# Reading an antibody interface, substitution by substitution

The target, a CASTOR ACT domain-containing protein from Gammaproteobacteria: MSKQTLQLHSTEFTIHSLDAVHNWLALEVVGPLGFSLTGIMANISGVLAKANISIFAISTYDTDYVLVKKQAINDAIKSLKKDGYNVIGDSL

The starting antibody Fv: VH: QVQLVQSGAEVKKPGESVKVSCKASGYNFRYYYIHWVRQAPGQGLEWMGWIFAYDDDTQYNEKFKGRVTITADKSTSTAYMELSSLRSEDTAVYYCARMTPRDHYWGQGTTVTVSS VL: DIQMTQSPSSLSASVGDRVTITCKASQNVEDALAWYQQKPGKAPKLLISSASYLRSGVPSRFSGSGSGTDFTLTISSLQPEDFATYFCQQIYSYPLTFGQGTKVEIK

Predicted starting complex, target first:
């Protein structure tokens, strides 16, 4: 059985602070259950850090999301799948 | 908003099968897990299994494996749970639930009574 | 399988009382714990997720705490509408399992 399922969303995000960083895509932690969100977010962050992929993590009322730059998304998906995650989405 | 509407109550005899439906609305059905949980009188809640409509993957509680089949129809946004070889101890309220890591939405429940 | 054991199985309390219900997991479940309220004839209602995250629309008198194996649901000032059965559920490991329930009665 694979690890958790991550849903890639096609919507692009821009993150604003003192300046804007454009073209982020979101990977939503969908399930299945059988984990803690803290543990999954730590593992996902570690996998992507080893691949030198910058992330932005967001917690919402229903789950957590990991944002990855659009140009890095294919490498991020490859790294996550290699670590046993199921990555889904209409564009995949 | 998220809604799960289940089929009506069933009365069955031992040895028969029951199939309960769970129609989902208010979200993209194919991208989320639907769980089935039952509650027998005096027994508490038991997790039965889940289906992921995207790829029809399932996982079952070993207690029910061999008797439970969970399916999904993406065209109608409906999940189904079928329990075969019914026994009197299968008398329970059966719930479907959409469970994300932090938010759980439950159907209204379907009472299944198994009596001779 | 991870067994979830609630204490007490039932209690009686007066309106305004502080009520504490505990849930003990047989193994570490980190913070992967939910609390539910269930009234007769109704589906469970999610009160708290991830051990301590209060769900939208749930009164602030409800709170959850704990991690690992020991968890607590607290009702700071019991109200008449809080008469119900309360369940914990671990979502850390399959099969997902529930506590046996705690029935809260208002004196």
């Amino acid at each position: 059985m694979s690890k958790q399922t991550l849903q890639l969303h096609s919507t692009e995000f821009t993150i604003h602070s003192l300046d804007a960083v454009h073209n982020w895509l979101a990977l939503e932690v969908v399930g299945p259950l059988g984990f803690s969100l803290t543990g999954i977010m730590a593992n996902i962050s570690g996998v992507l850090a080893k691949a030198n992929i910058s992330i932005f993590a967001i917690s919402t009322y229903d789950t957590d999301y990991v944002l990855v730059k659009k140009q890095a998304i294919n490498d991020a998906i490859k790294s996550l799948k290699k670590d046993g995650y199921n990555v889904i989405g209409d564009s995949l | 908003q998220v809604q799960l509407v289940q089929s009506g109550a069933e009365v069955k005899k031992p040895g028969e099968s029951v199939k309960v439906s769970c129609k989902a609305s208010g979200y993209n059905f194919r991208y989320y897990y639907i769980h089935w949980v039952r509650q027998a009188p005096g027994q508490g809640l038991e997790w039965m299994g889940w289906i992921f409509a995207y790829d029809d993957d399932t996982q079952y509680n070993e207690k029910f494996k061999g008797r439970v089949t969970i399916t999904a129809d993406k065209s109608t946004s409906t999940a189904y749970m079928e329990l075969s070889s019914l026994r009197s101890e299968d008398t329970a309220v059966y719930y479907c639930a959409r469970m994300t890591p932090r938010d759980h939405y439950w159907g209204q429940g379907t009472t299944v009574t198994v009596s001779s | 399988d991870i067994q979830m054991t609630q204490s007490p199985s039932s209690l009686s309390a007066s309106v305004g009382d502080r009520v504490t219900i505990t849930c003990k997991a047989s193994q570490n479940v980190e913070d992967a714990l939910a609390w539910y309220q269930q009234k007769p004839g109704k589906a469970p209602k999610l009160l708290i997720s991830s051990a301590s995250y209060l769900r939208s629309g749930v009164p602030s008198r409800f709170s959850g705490s704990g991690s690992g194996t020991d968890f607590t649901l607290t009702i700071s000032s019991l109200q008449p509408e809080d008469f119900a059965t309360y369940f914990c559920q671990q979502i850390y490991s399959y099969p997902l399992t529930f506590g046996q329930g705690t029935k809260v009665e208002i004196k």

The site combines an exposed target loop, P32 to S36, a more polar stretch from T60 to D64, and strand residues including T5, V30 and I88. Heavy-chain CDR-H3 reaches both loops, while CDR-H1 and CDR-H2 cover the strands and light-chain CDR-L3 meets target L33 to F35. Numbering is sequential along each chain, not an antibody scheme.

Every structure and effect here comes from a model's assessment of the interface, not from measurement. Each step is compared with the parent sequence, the best design so far.

## Step 1

What happens with heavy-chain Y33H and light-chain Y94K?

Prediction: Binding becomes far less likely. Y33 originally hydrogen-bonds to target T5 and covers V30 to P32, while Y94 lies against target L33 and G34. The variant cannot be placed reliably, but more polar side chains plausibly suit these nonpolar surfaces poorly.

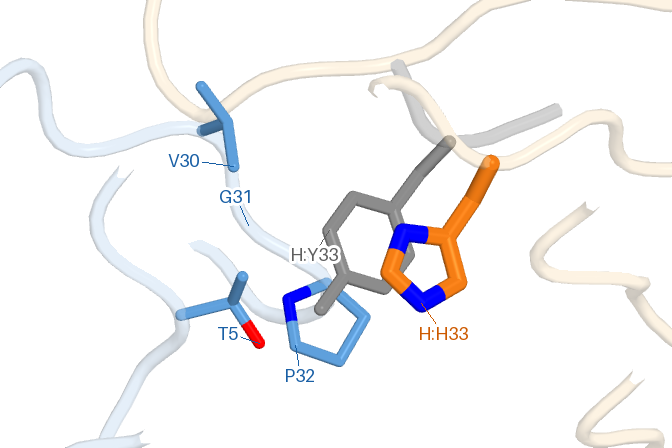
Heavy-chain Y33H near target T5 and V30 to P32, with the old side chain gray, the new orange and the target blue. Throughout, dashed lines are the polar contacts of just the one model drawn; the text counts only contacts that most of the models share.

## Step 2

How do heavy-chain W50G and F52L fare with light-chain L96R?

Prediction: The model finds binding much less likely and offers no dependable arrangement. The original residues touch target P32, T5 and I88, and L33, respectively. Removing the tryptophan ring or putting a charge beside L33 could each disrupt hydrophobic packing.

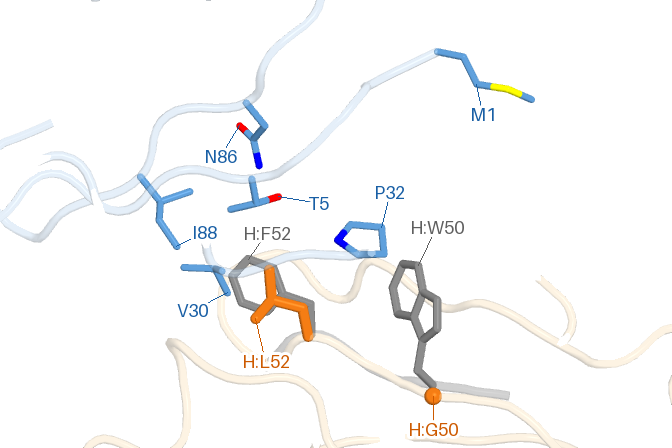
Heavy-chain F52L and W50G near target T5, P32 and I88.

## Step 3

What follows from heavy-chain P101T and D103S plus light-chain R55T?

Prediction: The modelled chance of binding hardly moves. T101 keeps target F35 and L37 and hydrogen-bonds to D64, while S103 bonds to target D62. T55 loses the arginine's hold on target Y61, so gains and losses may cancel.

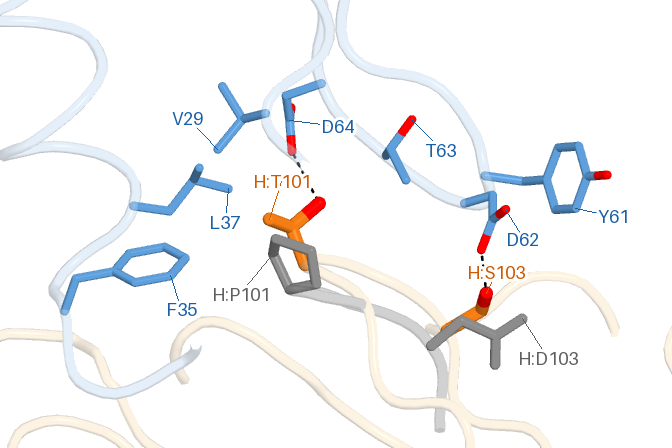
Heavy-chain P101T and D103S near target F35, L37, D62 and D64.

## Step 4

What do heavy-chain Y31R, Y33W and P101G do?

Prediction: This variant is far less likely to bind, and its position is uncertain. Y31 normally lies across target Q7 and I88 to D90, and P101 against target F35, L37 and T63. Losing that packing, loosening CDR-H3 with glycine or crowding position 33 could all contribute.

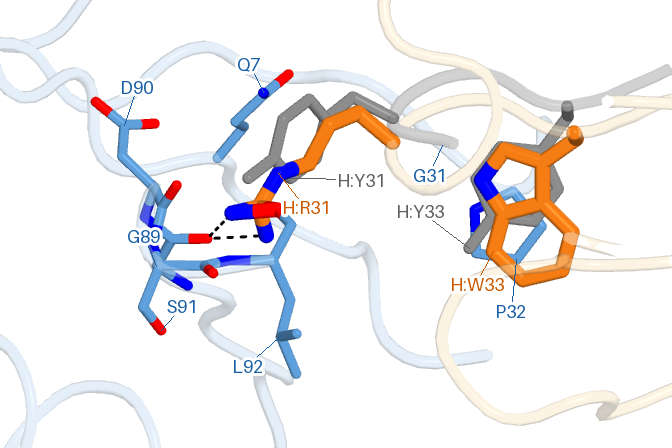
Heavy-chain Y31R and Y33W near target Q7, P32 and D90.

## Step 5

How does the interface respond to light-chain Y92E and L96V?

Prediction: Binding is less likely, by the model. E92 loses the tyrosine's packing and backbone bond with target F35, only grazing G34 and S36. The shorter V96 no longer reaches target L33. Both losses suggest that this loop needs nonpolar cover.

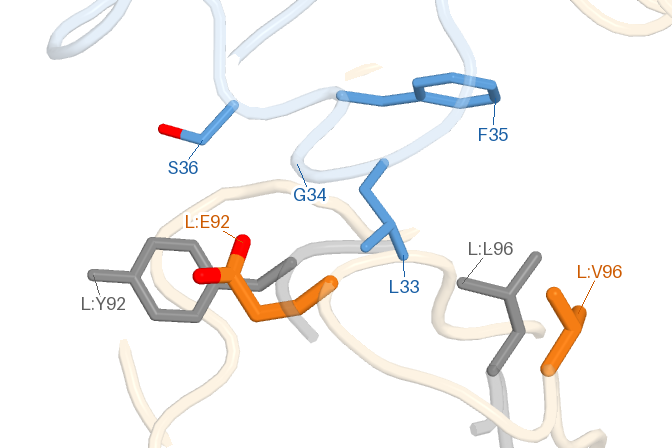
Light-chain Y92E and L96V near target L33 to S36.

## Step 6

What comes of heavy-chain Y33M and R102S with light-chain A32V?

Prediction: The computed likelihood of binding drops sharply, leaving no trustworthy complex. R102 normally forms a salt bridge with target D64 and bonds to the backbone of T60, D62 and T63. Serine lacks its reach and charge, though losing the Y33 ring or enlarging A32 beside target S36 may also matter.

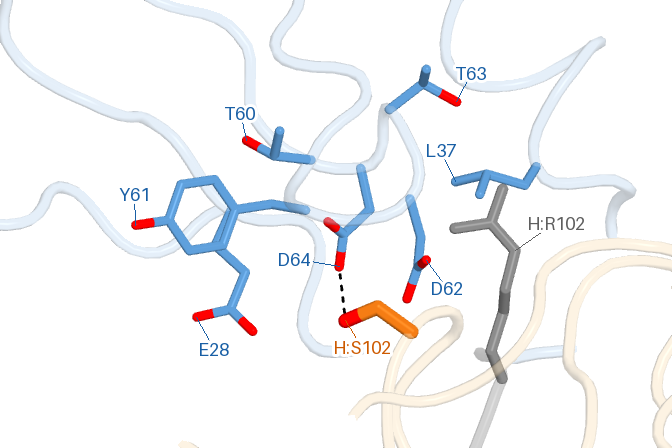
Heavy-chain R102S near target T60 to D64.

## Step 7

Where do heavy-chain Y33F and P101V with light-chain R55N lead?

Prediction: Binding is about as likely as before. F33 loses the bond to target T5 but still covers V30 to P32, suggesting that the ring matters more than the hydroxyl. V101 retains target F35 and L37, while N55 only brushes target Y61.

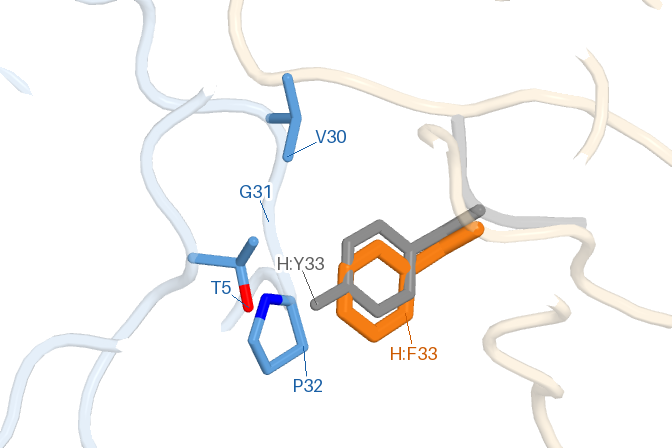
Heavy-chain Y33F near target T5 and V30 to P32.

## Step 8

What is the effect of heavy-chain N28K and P101Y with light-chain E30D?

Prediction: The design is more likely to bind and becomes the parent sequence. Y101 gives up target F35 and T63 but reaches V29, L33 and I40 alongside L37, hydrogen-bonding to Q4 and the P32 and G34 backbone. Position 28, previously out of contact, gains a salt bridge with target D90, and D30 keeps target S36. The tyrosine's broader fit is a plausible contributor, though it is not isolated.

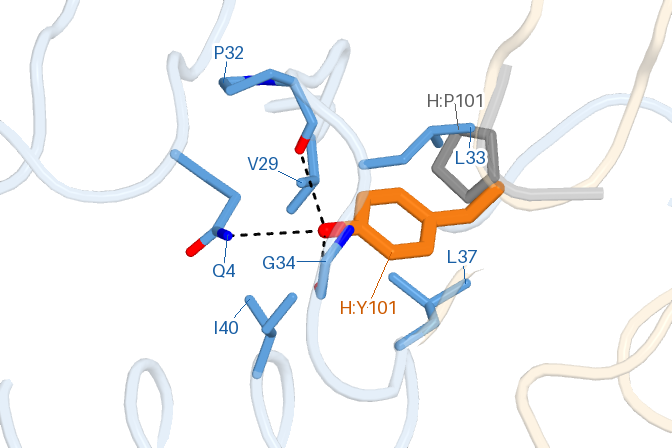
Heavy-chain P101Y near target Q4, V29, L33, L37 and I40.

## Step 9

What changes with heavy-chain T100M and light-chain Y53R?

Prediction: The model rates binding more likely, so both carry forward. Where threonine makes only glancing contact, the longer methionine rests on target V30, D62 and T63. R53 reaches target Y61 and bonds to its backbone, which Y53 does not. These additions apparently outweigh the loss of the bridge between heavy-chain K28 and target D90.

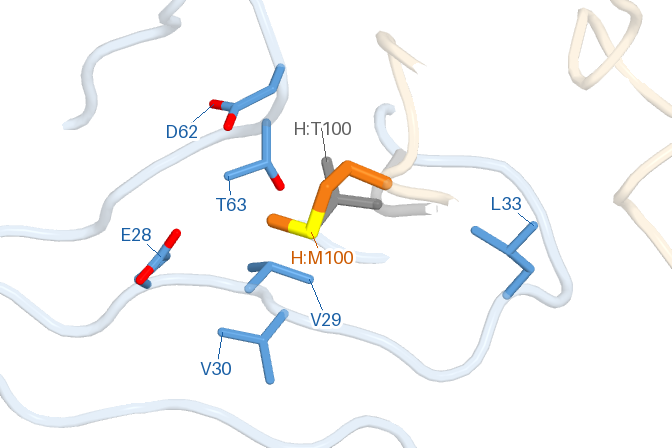
Heavy-chain T100M near target V30, D62 and T63.

## Step 10

How do heavy-chain Y54G and Y101T behave with light-chain A32V?

Prediction: Binding looks much less likely, with no reliable placement. Glycine has no side chain to meet target I88, and threonine cannot span target V29, L33, L37 and I40. Yet T101 is tolerated in step 3, so Y54G or crowding by V32 at target S36 may share responsibility.

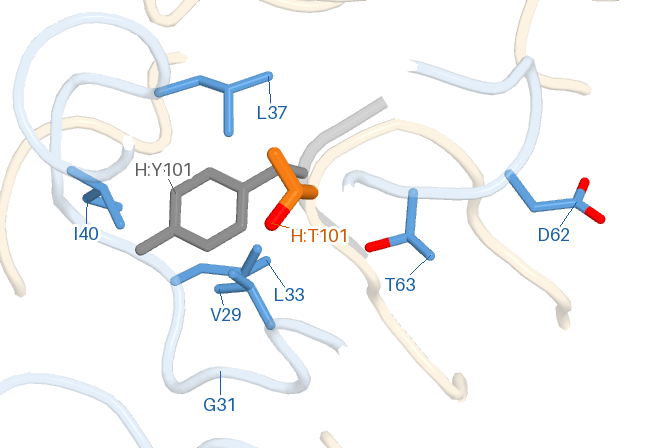
Heavy-chain Y101T near target V29, L33, L37 and I40.

## Step 11

What results from heavy-chain Y54H and light-chain I91L?

Prediction: By the model, this pair is less likely to bind. H54 still meets target I88, and L91 keeps target L33 and G34, so their own contacts do not explain the decline. Elsewhere, heavy-chain M100 loses target D62 and T63, hinting at an indirect shift.

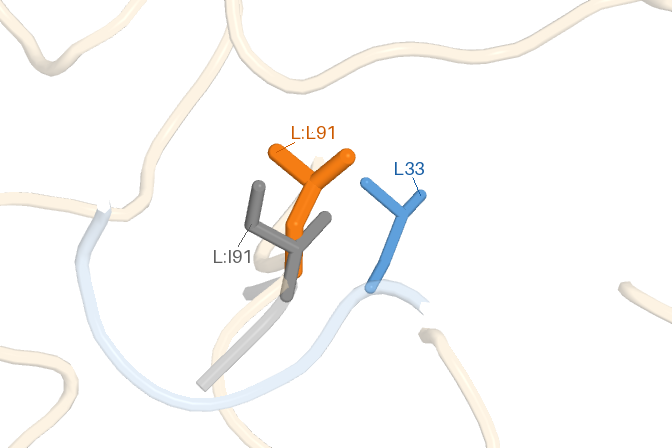
Light-chain I91L near target L33.

## Step 12

What about light-chain R53I and Y92L?

Prediction: The chance of binding falls steeply in the model. I53 loses target Y61, and its side chain cannot donate arginine's hydrogen bond. L92 keeps target F35 and adds S36, while heavy-chain M100 loses target V30. The lost Y61 contact is a suspect but may not explain so large a drop.

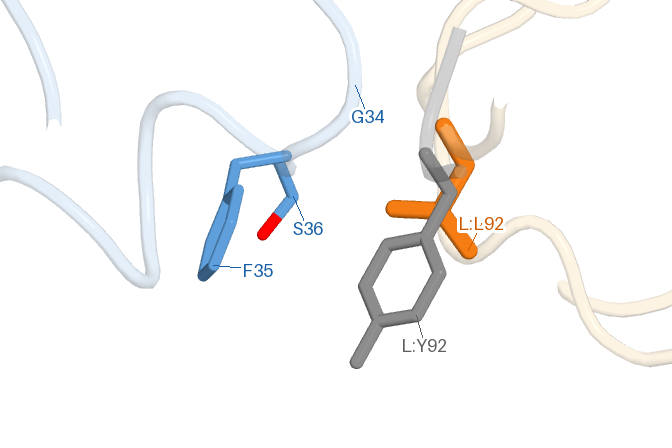
Light-chain Y92L near target G34, F35 and S36.

## Step 13

How does the design fare with heavy-chain M100T, Y101F and D103V?

Prediction: Modelled binding becomes less likely. T100 again only skims the target, and V103 keeps target D62 but loses Y61. F101 retains the hydrophobic contacts without the tyrosine's hydrogen bonds, suggesting that the hydroxyl may help position CDR-H3.

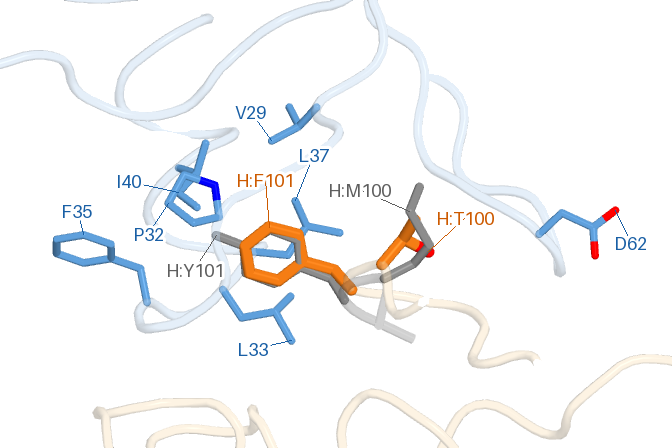
Heavy-chain Y101F and M100T near target V29, L33, L37 and D62.

## Step 14

What do heavy-chain F52L and Y54H bring with light-chain Y94F?

Prediction: Binding is more likely by the model, making this the parent sequence. F94 trades a bond to the target L33 backbone for packing on P32, a good match for a nonpolar ring. L52 keeps target T5 but releases I88, which H54 still touches, and heavy-chain K28 regains target D90. F52L and Y54H also occur in poorer variants, so their effects may depend on context.

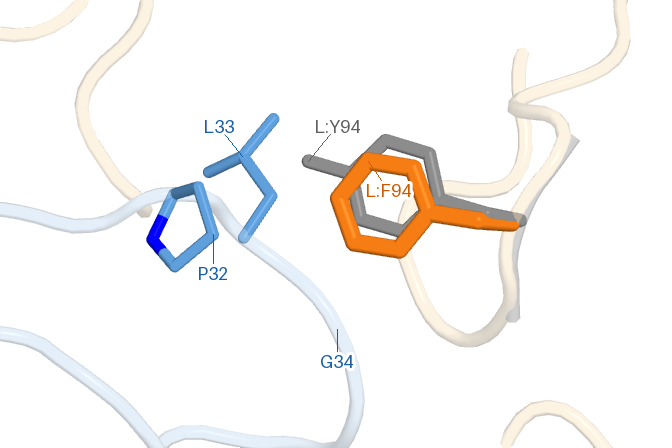
Light-chain Y94F near target P32, L33 and G34.

## Step 15

What happens with heavy-chain Y101K and D103Y?

Prediction: The variant is far less likely to bind. K101 gains a salt bridge with target D64 and keeps L37, but abandons V29, L33, I40 and the backbone bonds. Y103 loses target Y61. The new charge pairing apparently cannot make up for these losses.

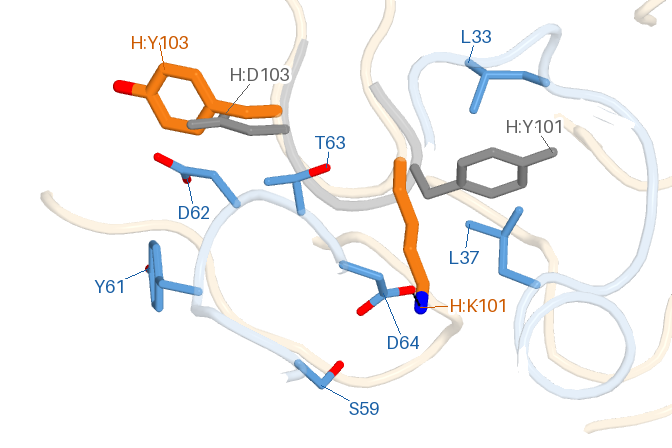
Heavy-chain Y101K and D103Y near target L33, L37, Y61 and D64.

## Step 16

What follows from light-chain I91L and Y92F?

Prediction: The likelihood of binding is essentially unchanged, and the parent sequence stays. Both residues preserve their packing and backbone bonds along target L33 to F35. Backbone bonds need no particular side chain, and the Y92 hydroxyl appears dispensable.

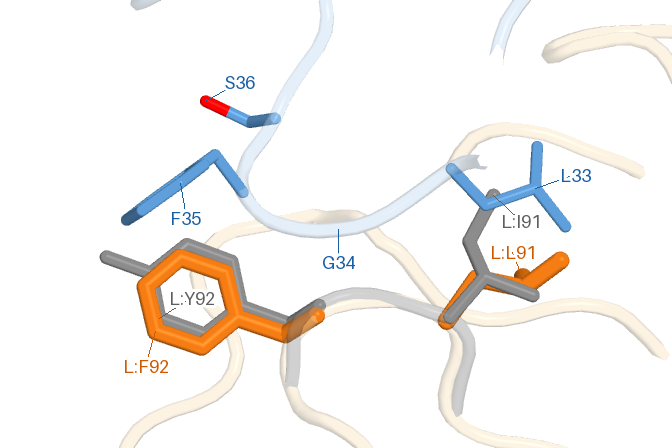
Light-chain Y92F and I91L near target L33 to F35.

## What this target wants

The best design comes from step 14. The model places it confidently and finds it far more likely to bind than the start.

Its sequence: VH: QVQLVQSGAEVKKPGESVKVSCKASGYKFRYYYIHWVRQAPGQGLEWMGWILAHDDDTQYNEKFKGRVTITADKSTSTAYMELSSLRSEDTAVYYCARMMYRDHYWGQGTTVTVSS VL: DIQMTQSPSSLSASVGDRVTITCKASQNVDDALAWYQQKPGKAPKLLISSASRLRSGVPSRFSGSGSGTDFTLTISSLQPEDFATYFCQQIYSFPLTFGQGTKVEIK

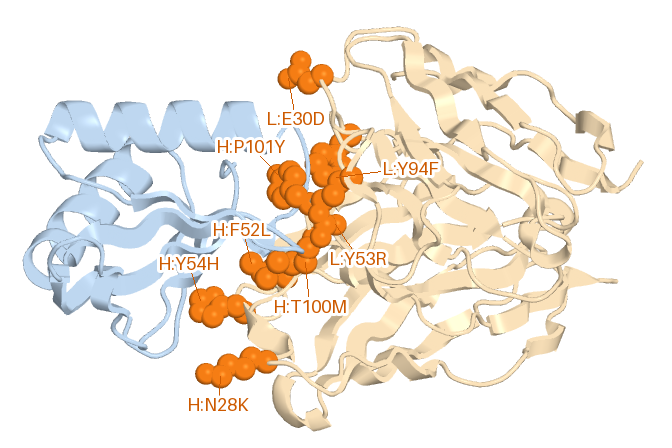
The final complex, with the target pale blue, the binder pale orange and side chains that differ from the start as orange spheres.

The predictions favor a CDR-H3 that bridges the target's loops, though every substitution was tested in combination. That means tyrosine at heavy-chain 101 for the hydrophobic patch and nearby backbone, methionine at 100 to reach target V30 and T63, and arginine at 102 for target D64.

Around target V30 to F35, they favor tyrosine or phenylalanine at heavy-chain 33 and light-chain 92, phenylalanine at light-chain 94, and retaining heavy-chain W50 and light-chain L96. At the edges, heavy-chain K28 and Y31 meet target D90, and light-chain R53 holds target Y61.

The predictions disfavor combinations that put charges against target L33 to F35, replace contacting rings with glycine, or give up broad packing for a salt bridge.